Substitutions in a minibinder against a C2H2-type zinc finger protein

The target was a C2H2-type zinc finger protein from Nitrososphaerota, possibly a single domain of it.

Target sequence: MLTIDCKDVSSVQNELLVYVADKVEAIPTLKRHQFTLSTLDDDDILDVELVISAIKEYFDSINQGSNFAVISNNEFINITSVNGKVLQNESKPQEGNMFSCTHCGFITQYQVELNVHMRIHYL

Starting binder sequence: SPDDLFNPFMEIMKIIVRAGRLDEARRRFREFLRRHPSPSAGLYTRIFDRMIKIYKKKAAARAAANN

A model of the two together, with the target as the first chain:
């Protein structure tokens, strides 16, 4: 089991979680300011180098690669600001995050977009 | 927090999915979402669907190795 600390990047934690879990084919768990990655079978080995690479790729994709270092120590990865920049929520705890289609896995942050999408499943 | 319920629930789902009982896993997952409404339901669904995809990929690979 591998733990990723997202304290400095909490506003993108869930998006990062999805990106990394898909890339390394792992099963994430959710905690405040962190997430874990595990495997379906206990015999499988989680590739820590692939996880680190996926994290760096994600931050590069949002033009933040130079602002955060990815530091690993055995079963723990820390995403740390190197210049004081942080990606944190602006105290909006009531915010709905994602709406998901239960038929195909389409995801959006807008209810109206999901409603329009759902019509394709009844054509 | 709904996340505090989701994590142990997913450990149970791993056991059921590893046993290949996918219809039971889907039924339990739908019931979990019904009992615990959450703005994170989309995220939970994404994670569960990932688990199912991992199982199916491993099952297909196992079948190919045995043939």
């Amino acid at each position: 089991m591998l733990t990723i600390d997202c304290k400095d990047v909490s506003s993108v934690q869930n998006e990062l979680l999805v990106y990394v879990a898909d890339k390394v084919e792992a099963i994430p768990t959710l905690k405040r300011h962190q997430f874990t990655l595990s495997t379906l079978d206990d015999d499988d080995i989680l590739d820590v180098e692939l996880v680190i690479s996926a994290i760096k790729e994600y931050f590069d994709s949002i033009n933040q690669g130079s602002n955060f270092a990815v530091i690993s120590n055995n079963e723990f990865i820390n995403i740390t600001s190197v210049n004081g920049k942080v990606l944190q929520n602006e105290s909006k705890p009531q915010e709905g995050n994602m709406f998901s289609c239960t038929h195909c896995g389409f995801i959006t942050q807008y209810q109206v977009e999901l409603n329009v999408h759902m019509r394709i499943h009844y054509l | 927090s709904p996340d505090d319920l989701f994590n142990p629930f997913m450990e149970i789902m791993k056991i059921i999915v590893r046993a290949g009982r996918l219809d039971e896993a889907r039924r339990r997952f739908r019931e979990f979402l019904r009992r615990h409404p959450s703005p994170s339901a989309g995220l939970y669904t994404r994670i569960f669907d990932r688990m199912i995809k991992i199982y199916k990929k491993k099952a297909a690979a196992r079948a190919a190795a045995n043939n």

All structures and binding outcomes described here were computed, and none was measured.

Given K58→Y, in the binder's third helix, the model expected diminished binding. The lysine had packed against target D41 and formed salt bridges with both D41 and D44, whereas tyrosine offered only a hydrogen bond to D41. Binder V17 also lost touch with target L40. A large neutral ring was probably a poor match for this acidic loop, and the starting sequence remained the working design.

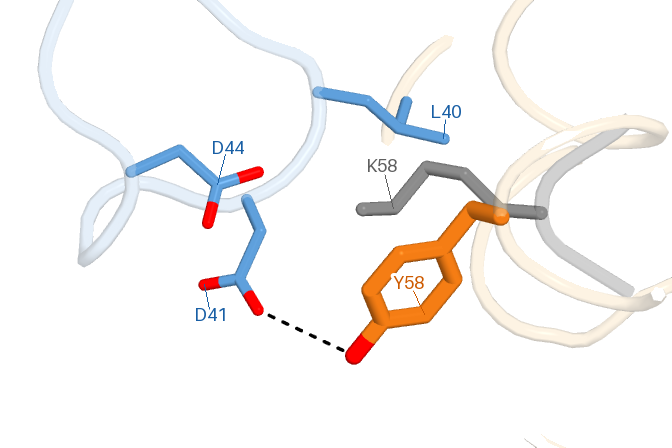
K58→Y near target L40, D41 and D44, with the old side chain in gray, the new one in orange and target residues in blue. The close-ups each come from a single predicted structure, whose polar contacts are dashed; the text counts only contacts that most of the models share.

The predicted effect of R18→K/I47→F on binding was detrimental. In the first helix, R18 had hydrogen-bonded to the backbone of target L40 and packed against L40 and D41; lysine kept only the L40 packing. In the third helix, phenylalanine retained the contacts of I47 with target L17, P28 and L30 and added T29, but binder F6 lost L30. Either the missing hydrogen bond or the bulkier ring could have been responsible.

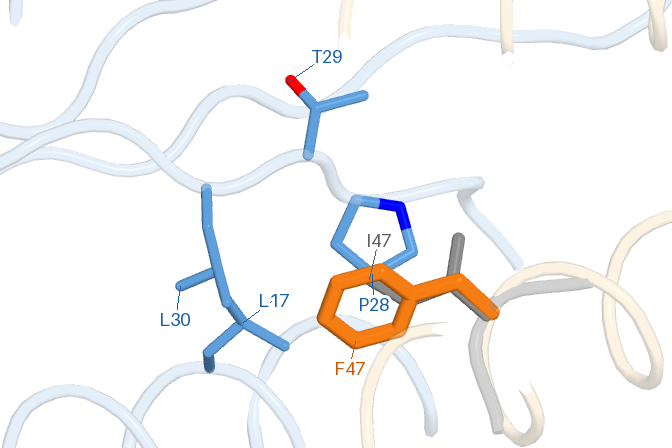
I47→F beside target L17, P28, T29 and L30.

The K14→M mutant was predicted to be a worse binder than the working design. Methionine preserved the lysine's packing against target I27 and L40 but, lacking the amino group, gave up the hydrogen bond to S38. That polar contact seemed to matter in this version of the binder, and a new salt bridge from binder R18 to target D42 did not compensate.

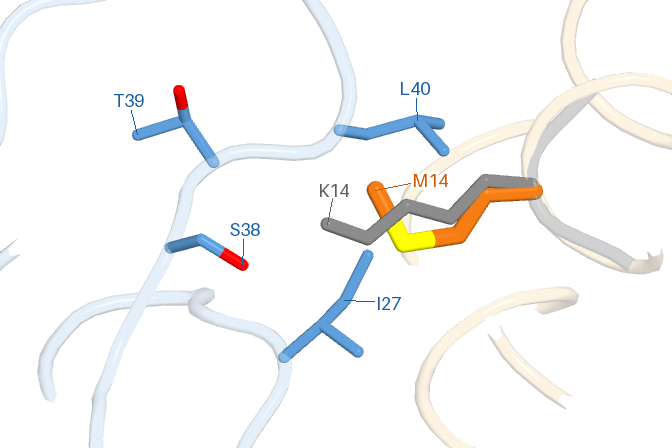
K14→M among target I27, S38, T39 and L40.

With R46→K, the model expected essentially unaltered binding. This third-helix arginine had lain against V18 of the target helix and formed a salt bridge with D22. In a shifted pose, lysine kept the packing and lost the bridge, which suggested that this ion pair contributed little. The working design kept its arginine.

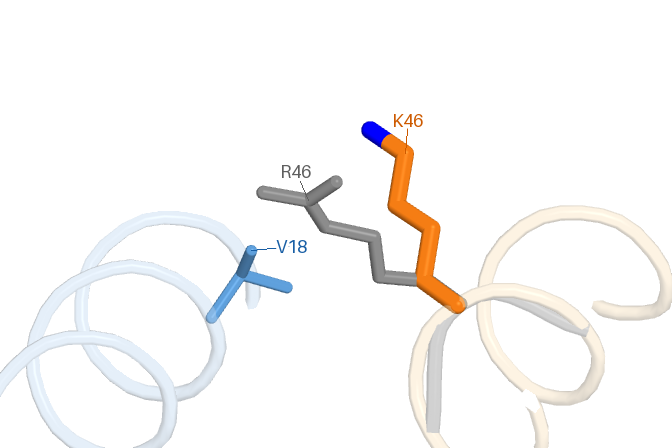
R46→K next to target V18.

The computed effect of F6→M/L43→V was about neutral. Binder F6, in the first helix, and L43, in the third, had both touched target L30. Methionine made no lasting contact, and the shorter valine reached only target N14. As the binder shifted, its I47 also lost L30 and its V17 lost L40, while its K14 gained a hydrogen bond to the backbone of target T39. The contacts did not make clear why so much lost packing cost so little, and the pair was not kept.

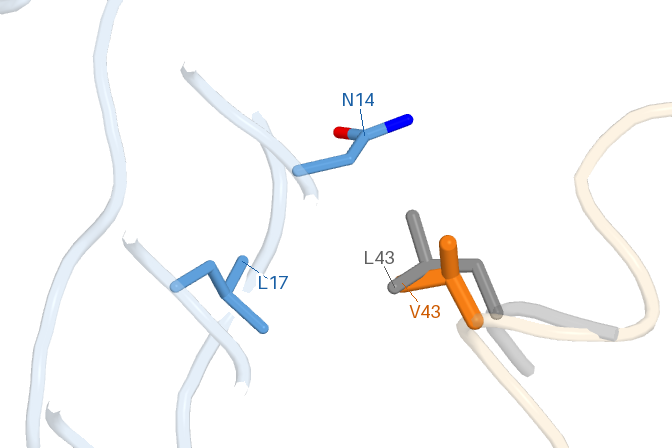
L43→V near target N14 and L17.

The K14→Y mutant was modelled as a far worse binder than the working design. Tyrosine still packed against target I27 and L40, and it exchanged the S38 hydrogen bond for bonds to the backbone of T39 and L40. However, the pose changed: binder F6 and I47 lost target L30, and binder V17 lost L40. Accommodating a rigid ring in place of a flexible chain may have disturbed the wider interface.

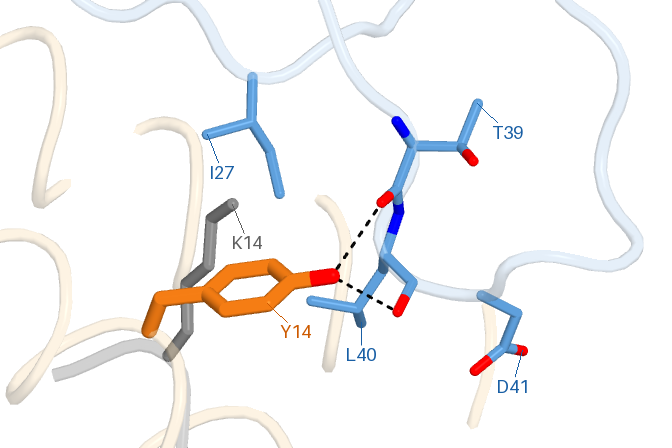
K14→Y with target I27, T39, L40 and D41.

Given D3→T/K57→I, the model expected greatly diminished binding. Near the binder's N terminus, D3 had rested on target L30, which threonine only grazed. In the third helix, K57 had packed against target E25 and paired with its charge, while isoleucine hardly reached it, and the pose shifted. Losing that salt bridge was a plausible cause, although the two substitutions were not separated.

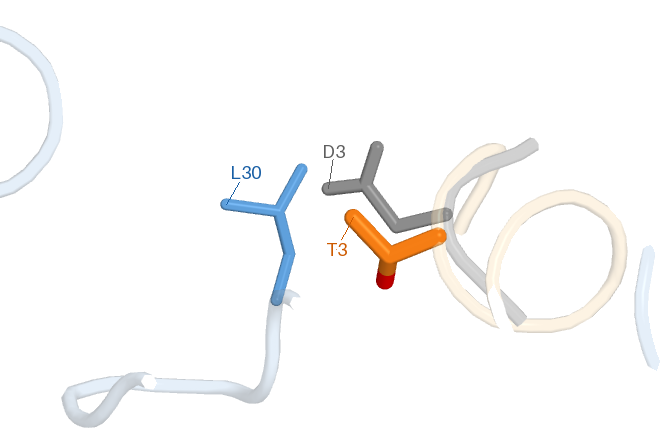
D3→T beside target L30.

The predicted effect of N7→D/I54→V was strongly detrimental. Binder N7, in the first helix, had packed against target T29 and L30 and hydrogen-bonded to the L30 backbone. Aspartate, which lacks asparagine's donor group, kept T29 but lost L30 and formed a salt bridge with target K31. In the third helix, shortening I54 to valine left only L40 of its target partners E25, A26 and L40. The binder moved, and its D3 and F6 also left L30. Both sites lost contacts, so neither could be blamed alone.

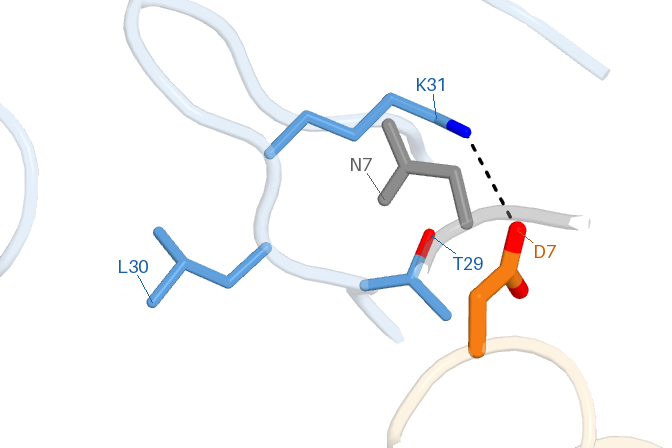
N7→D with target T29, L30 and K31.

The T45→H/R46→K mutant was predicted to bind about as well as the working design and was not adopted. Third-helix position 45 had no persistent target contact with either side chain. In a shifted pose, K46 lacked the bridge to target D22 and only brushed V18, a further hint that little depended on this position.

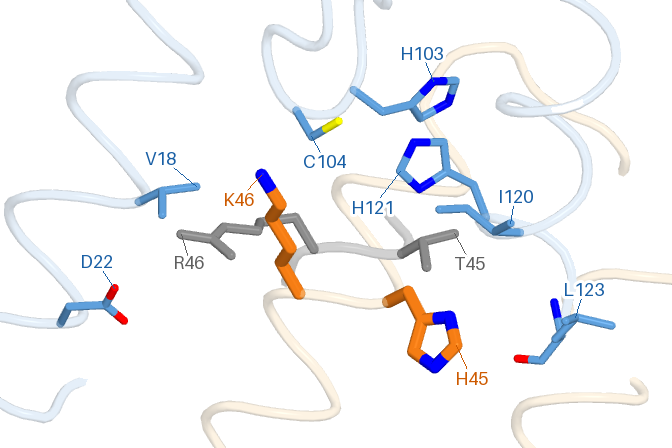
T45→H/R46→K, with target V18, D22, H103, C104, I120, H121 and L123.

With R46→F, the model again expected little change in binding. The ring gave up the D22 salt bridge and packed against target V18, A21 and E113, while binder I47 lost target L17. Gains and losses may have balanced. Position 46 thus tolerated both charged and aromatic side chains, and arginine stayed.

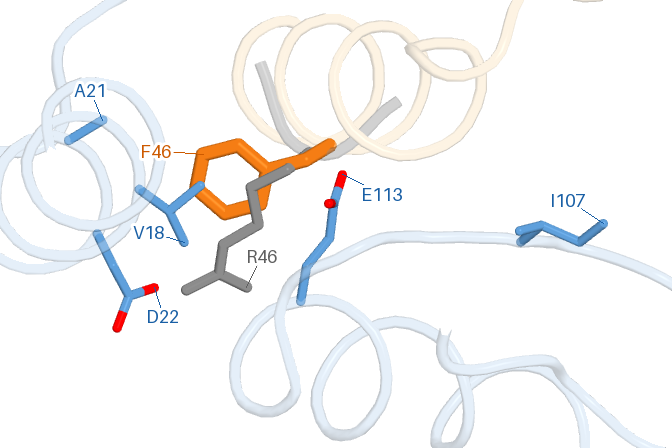
R46→F with target V18, A21, D22, I107 and E113.

The computed effect of I12→E/I16→V was favorable, and this mutant became the working design. Neither first-helix position held a steady contact with the target before or after, so the interface did not explain the gain. A change in the binder's own packing or surface polarity was possible, but the credit belonged to the pair.

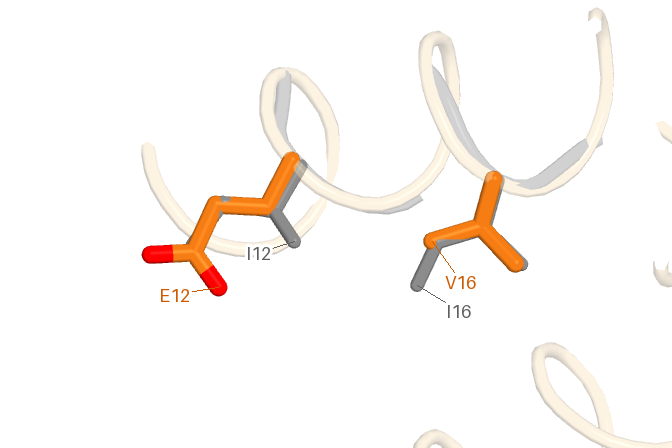
I12→E/I16→V, with no target residue close enough to be shown.

The H36→L/G42→D mutant was modelled as about as good a binder as the working design. Binder position 36 lay in a loop and position 42 in the third helix, and neither engaged the target consistently with the old or new residue. The pose shifted without evident benefit, and both substitutions were left behind.

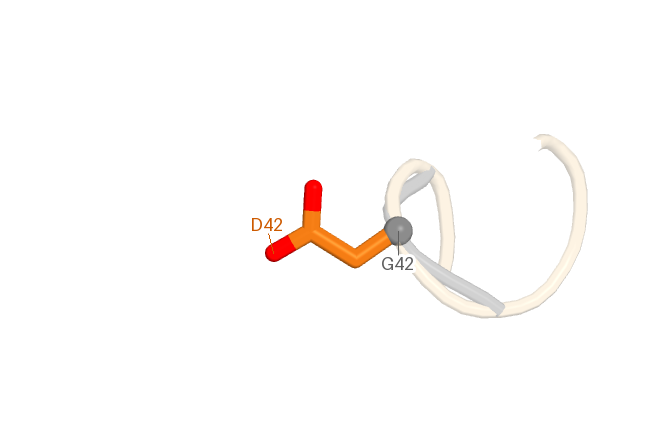
G42→D, with no target residue in range.

Given I15→P/E31→L, the model expected improved binding, and both were carried forward. These positions, in the first and second helices, made no stable target contact in either form. The pose moved, however, and binder K14 gained a hydrogen bond to the backbone of target T39 while losing its packing against I27. Proline tends to bend a helix and might have repositioned the neighboring lysine, but its contribution was not separated from that of the leucine.

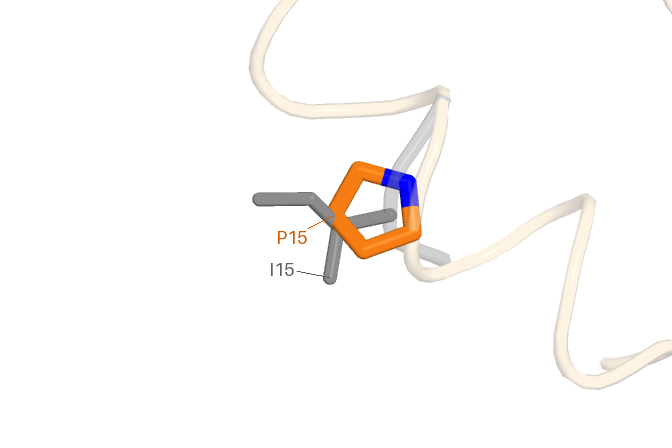
I15→P, with no target residue near enough to appear.

The predicted effect of V17→M/P39→V was strongly detrimental. In the first helix, V17 had packed against target L40, a contact the longer methionine failed to maintain. Binder position 39, in a loop, had no regular target partner either way. In the altered pose, binder K14 lost its hydrogen bonds to target S38 and T39, and binder N7 lost T29. Either a poorer fit at L40 or a loop loosened by removing proline might have displaced the first helix.

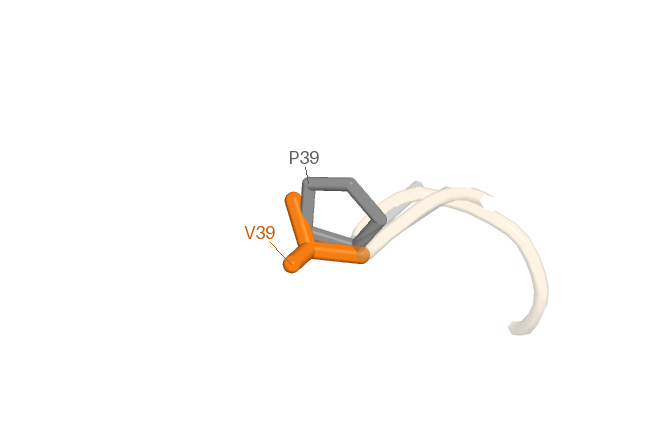
P39→V, with no target residue shown.

The R50→I mutant was predicted to be a better binder and became the working design. This third-helix arginine had packed against target D22 and formed a salt bridge with it. Isoleucine instead lay against V18, A21 and D22, covering a largely nonpolar patch of the target helix. As the pose adjusted, binder K53 took over the pairing with D22, binder R46 switched from D22 to target E15, and binder K14 regained target I27. The gain probably came from adding hydrophobic packing while a neighbor still satisfied the acid.

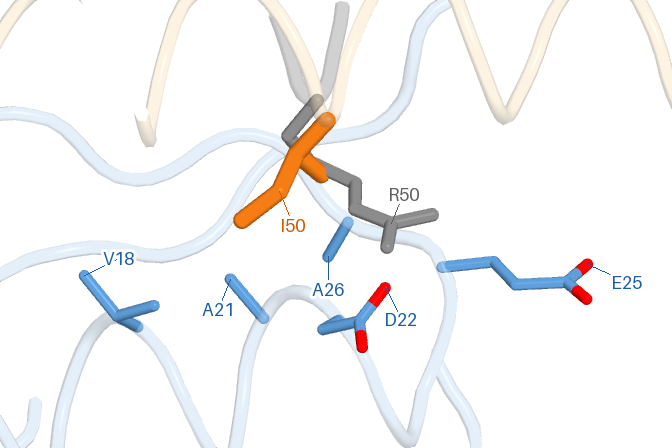
R50→I with target V18, A21, D22, E25 and A26.

With K58→N, the model expected roughly unaltered binding, and lysine was retained. Asparagine replaced the salt bridges to target D41 and D44 with hydrogen bonds to both, while the pose shifted and binder K14 lost its bond to target T39. Compared with the earlier tyrosine, this suggested that a small polar side chain could serve this loop without a positive charge.

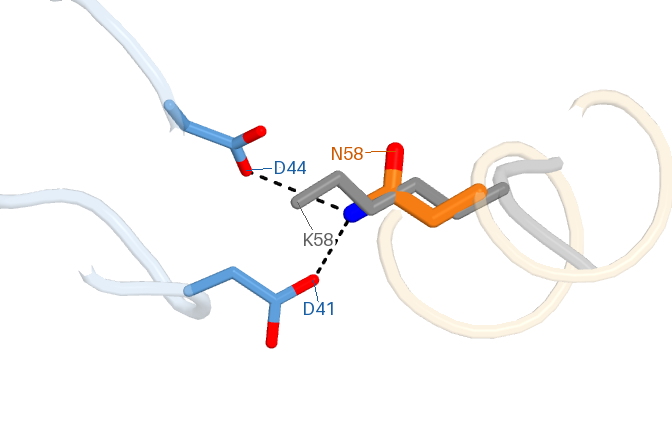
K58→N facing target D41 and D44.

The computed effect of M51→V/I54→V was detrimental. Both substitutions shortened nonpolar side chains in the third helix. M51 had reached target I27 and L40, but valine touched only I27; I54 had covered E25, A26 and L40, but valine touched E25 and I27. In the shifted pose, binder K14 also lost target L40 and T39, and binder F6 lost L30. Uncovering L40 was a likely cause, which a new salt bridge from binder R62 to target D41 did not offset.

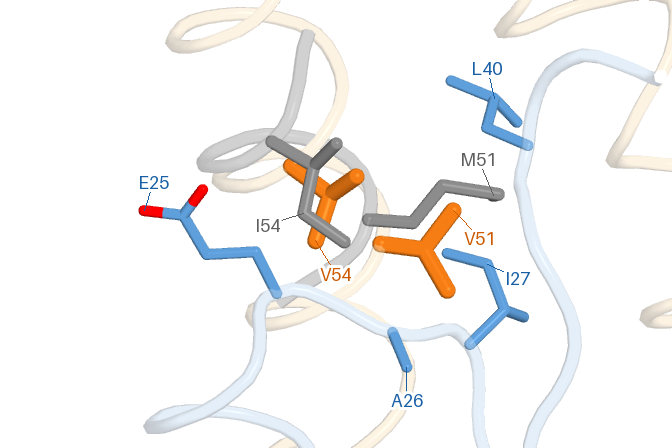
M51→V/I54→V with target E25, A26, I27 and L40.

The E12→I/K14→R mutant was predicted to bind about as well as the working design and was not kept. Position 12 remained out of steady contact. Arginine preserved the hydrogen bonds to target S38 and T39 and the packing against I27, though it lost L40 in a shifted pose. Restoring I12 at no apparent cost hinted that E12 was dispensable, but the arginine could have masked a loss.

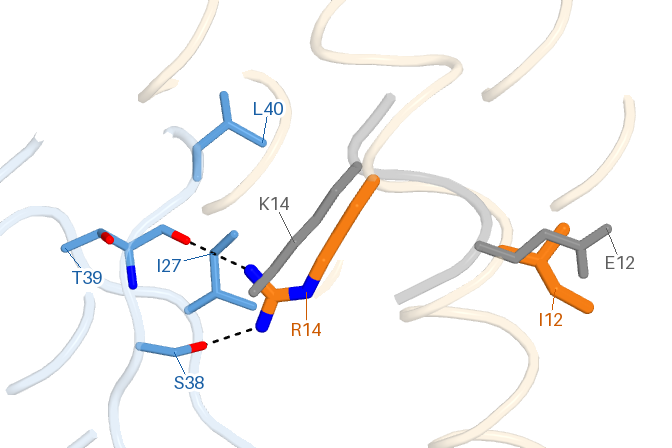
E12→I/K14→R, with target I27, S38, T39 and L40.

Given K14→M/K58→R, the model expected about the same binding, so the working design stood. Methionine packed against target I27 and L40 without the bonds to S38 and T39, and arginine bridged to D44 but not D41. The pose shifted, with binder F6 losing target L30 and binder R18 losing D41. K14→M alone had been unfavorable in the starting sequence, and the contacts did not explain the difference. The intervening substitutions or R58 may have reduced the reliance on those hydrogen bonds.

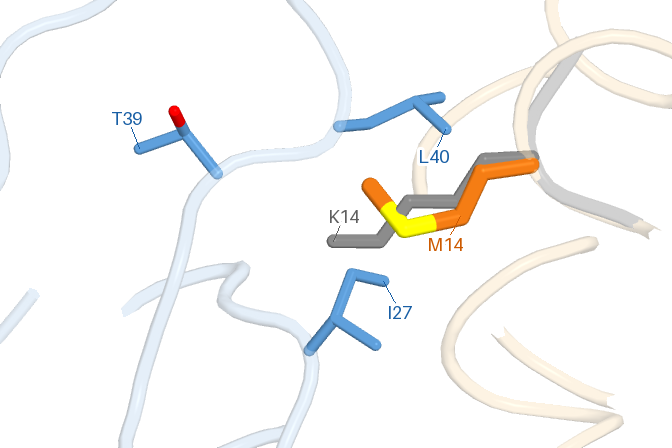
K14→M near target I27, T39 and L40.

The best design overall carried I12→E/I15→P/I16→V/E31→L/R50→I. It had a confidently modelled interface and was predicted to bind far better than the starting sequence.

Final binder sequence: SPDDLFNPFMEEMKPVVRAGRLDEARRRFRLFLRRHPSPSAGLYTRIFDIMIKIYKKKAAARAAANN

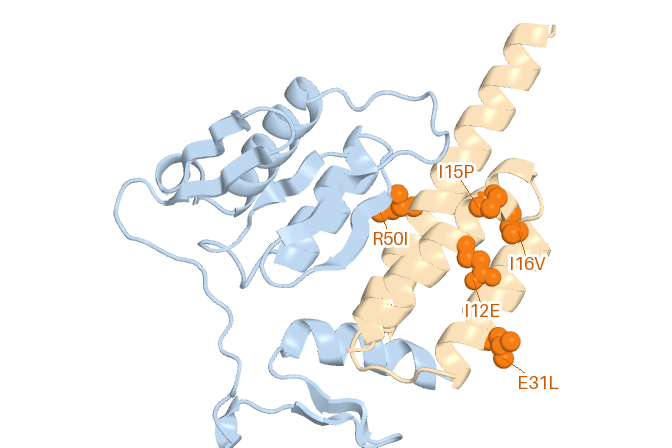
The final complex, with the target in pale blue, the binder in pale orange and side chains that differ from the start as orange spheres.

Taken together, the predictions favored nonpolar coverage of the target's helix, strand and L40 loop. Binder I50 suited target V18 and A21, the only gain traced to a single substitution. Binder I47 lay against target L17, P28 and L30, while binder V17, M51 and I54 gathered around target L40. Mutants that shortened I54, lengthened V17 or enlarged I47 fared worse, although each carried a second substitution.

Around that packing, the predictions favored hydrogen-bond donors: asparagine at binder position 7 for the target L30 backbone, arginine at 18 for the L40 backbone, and lysine or arginine at 14 for S38 and T39, with methionine tolerated there in only one setting. The target's acids were met by binder K53 at D22, K57 at E25, and lysine or asparagine at 58 for D41 and D44. Position 46 was permissive, and positions outside the interface could also help. The clearest things to avoid were tyrosine at 14 or 58 and combinations that stripped packing from target L40 or removed the contacts of binder N7 or K57.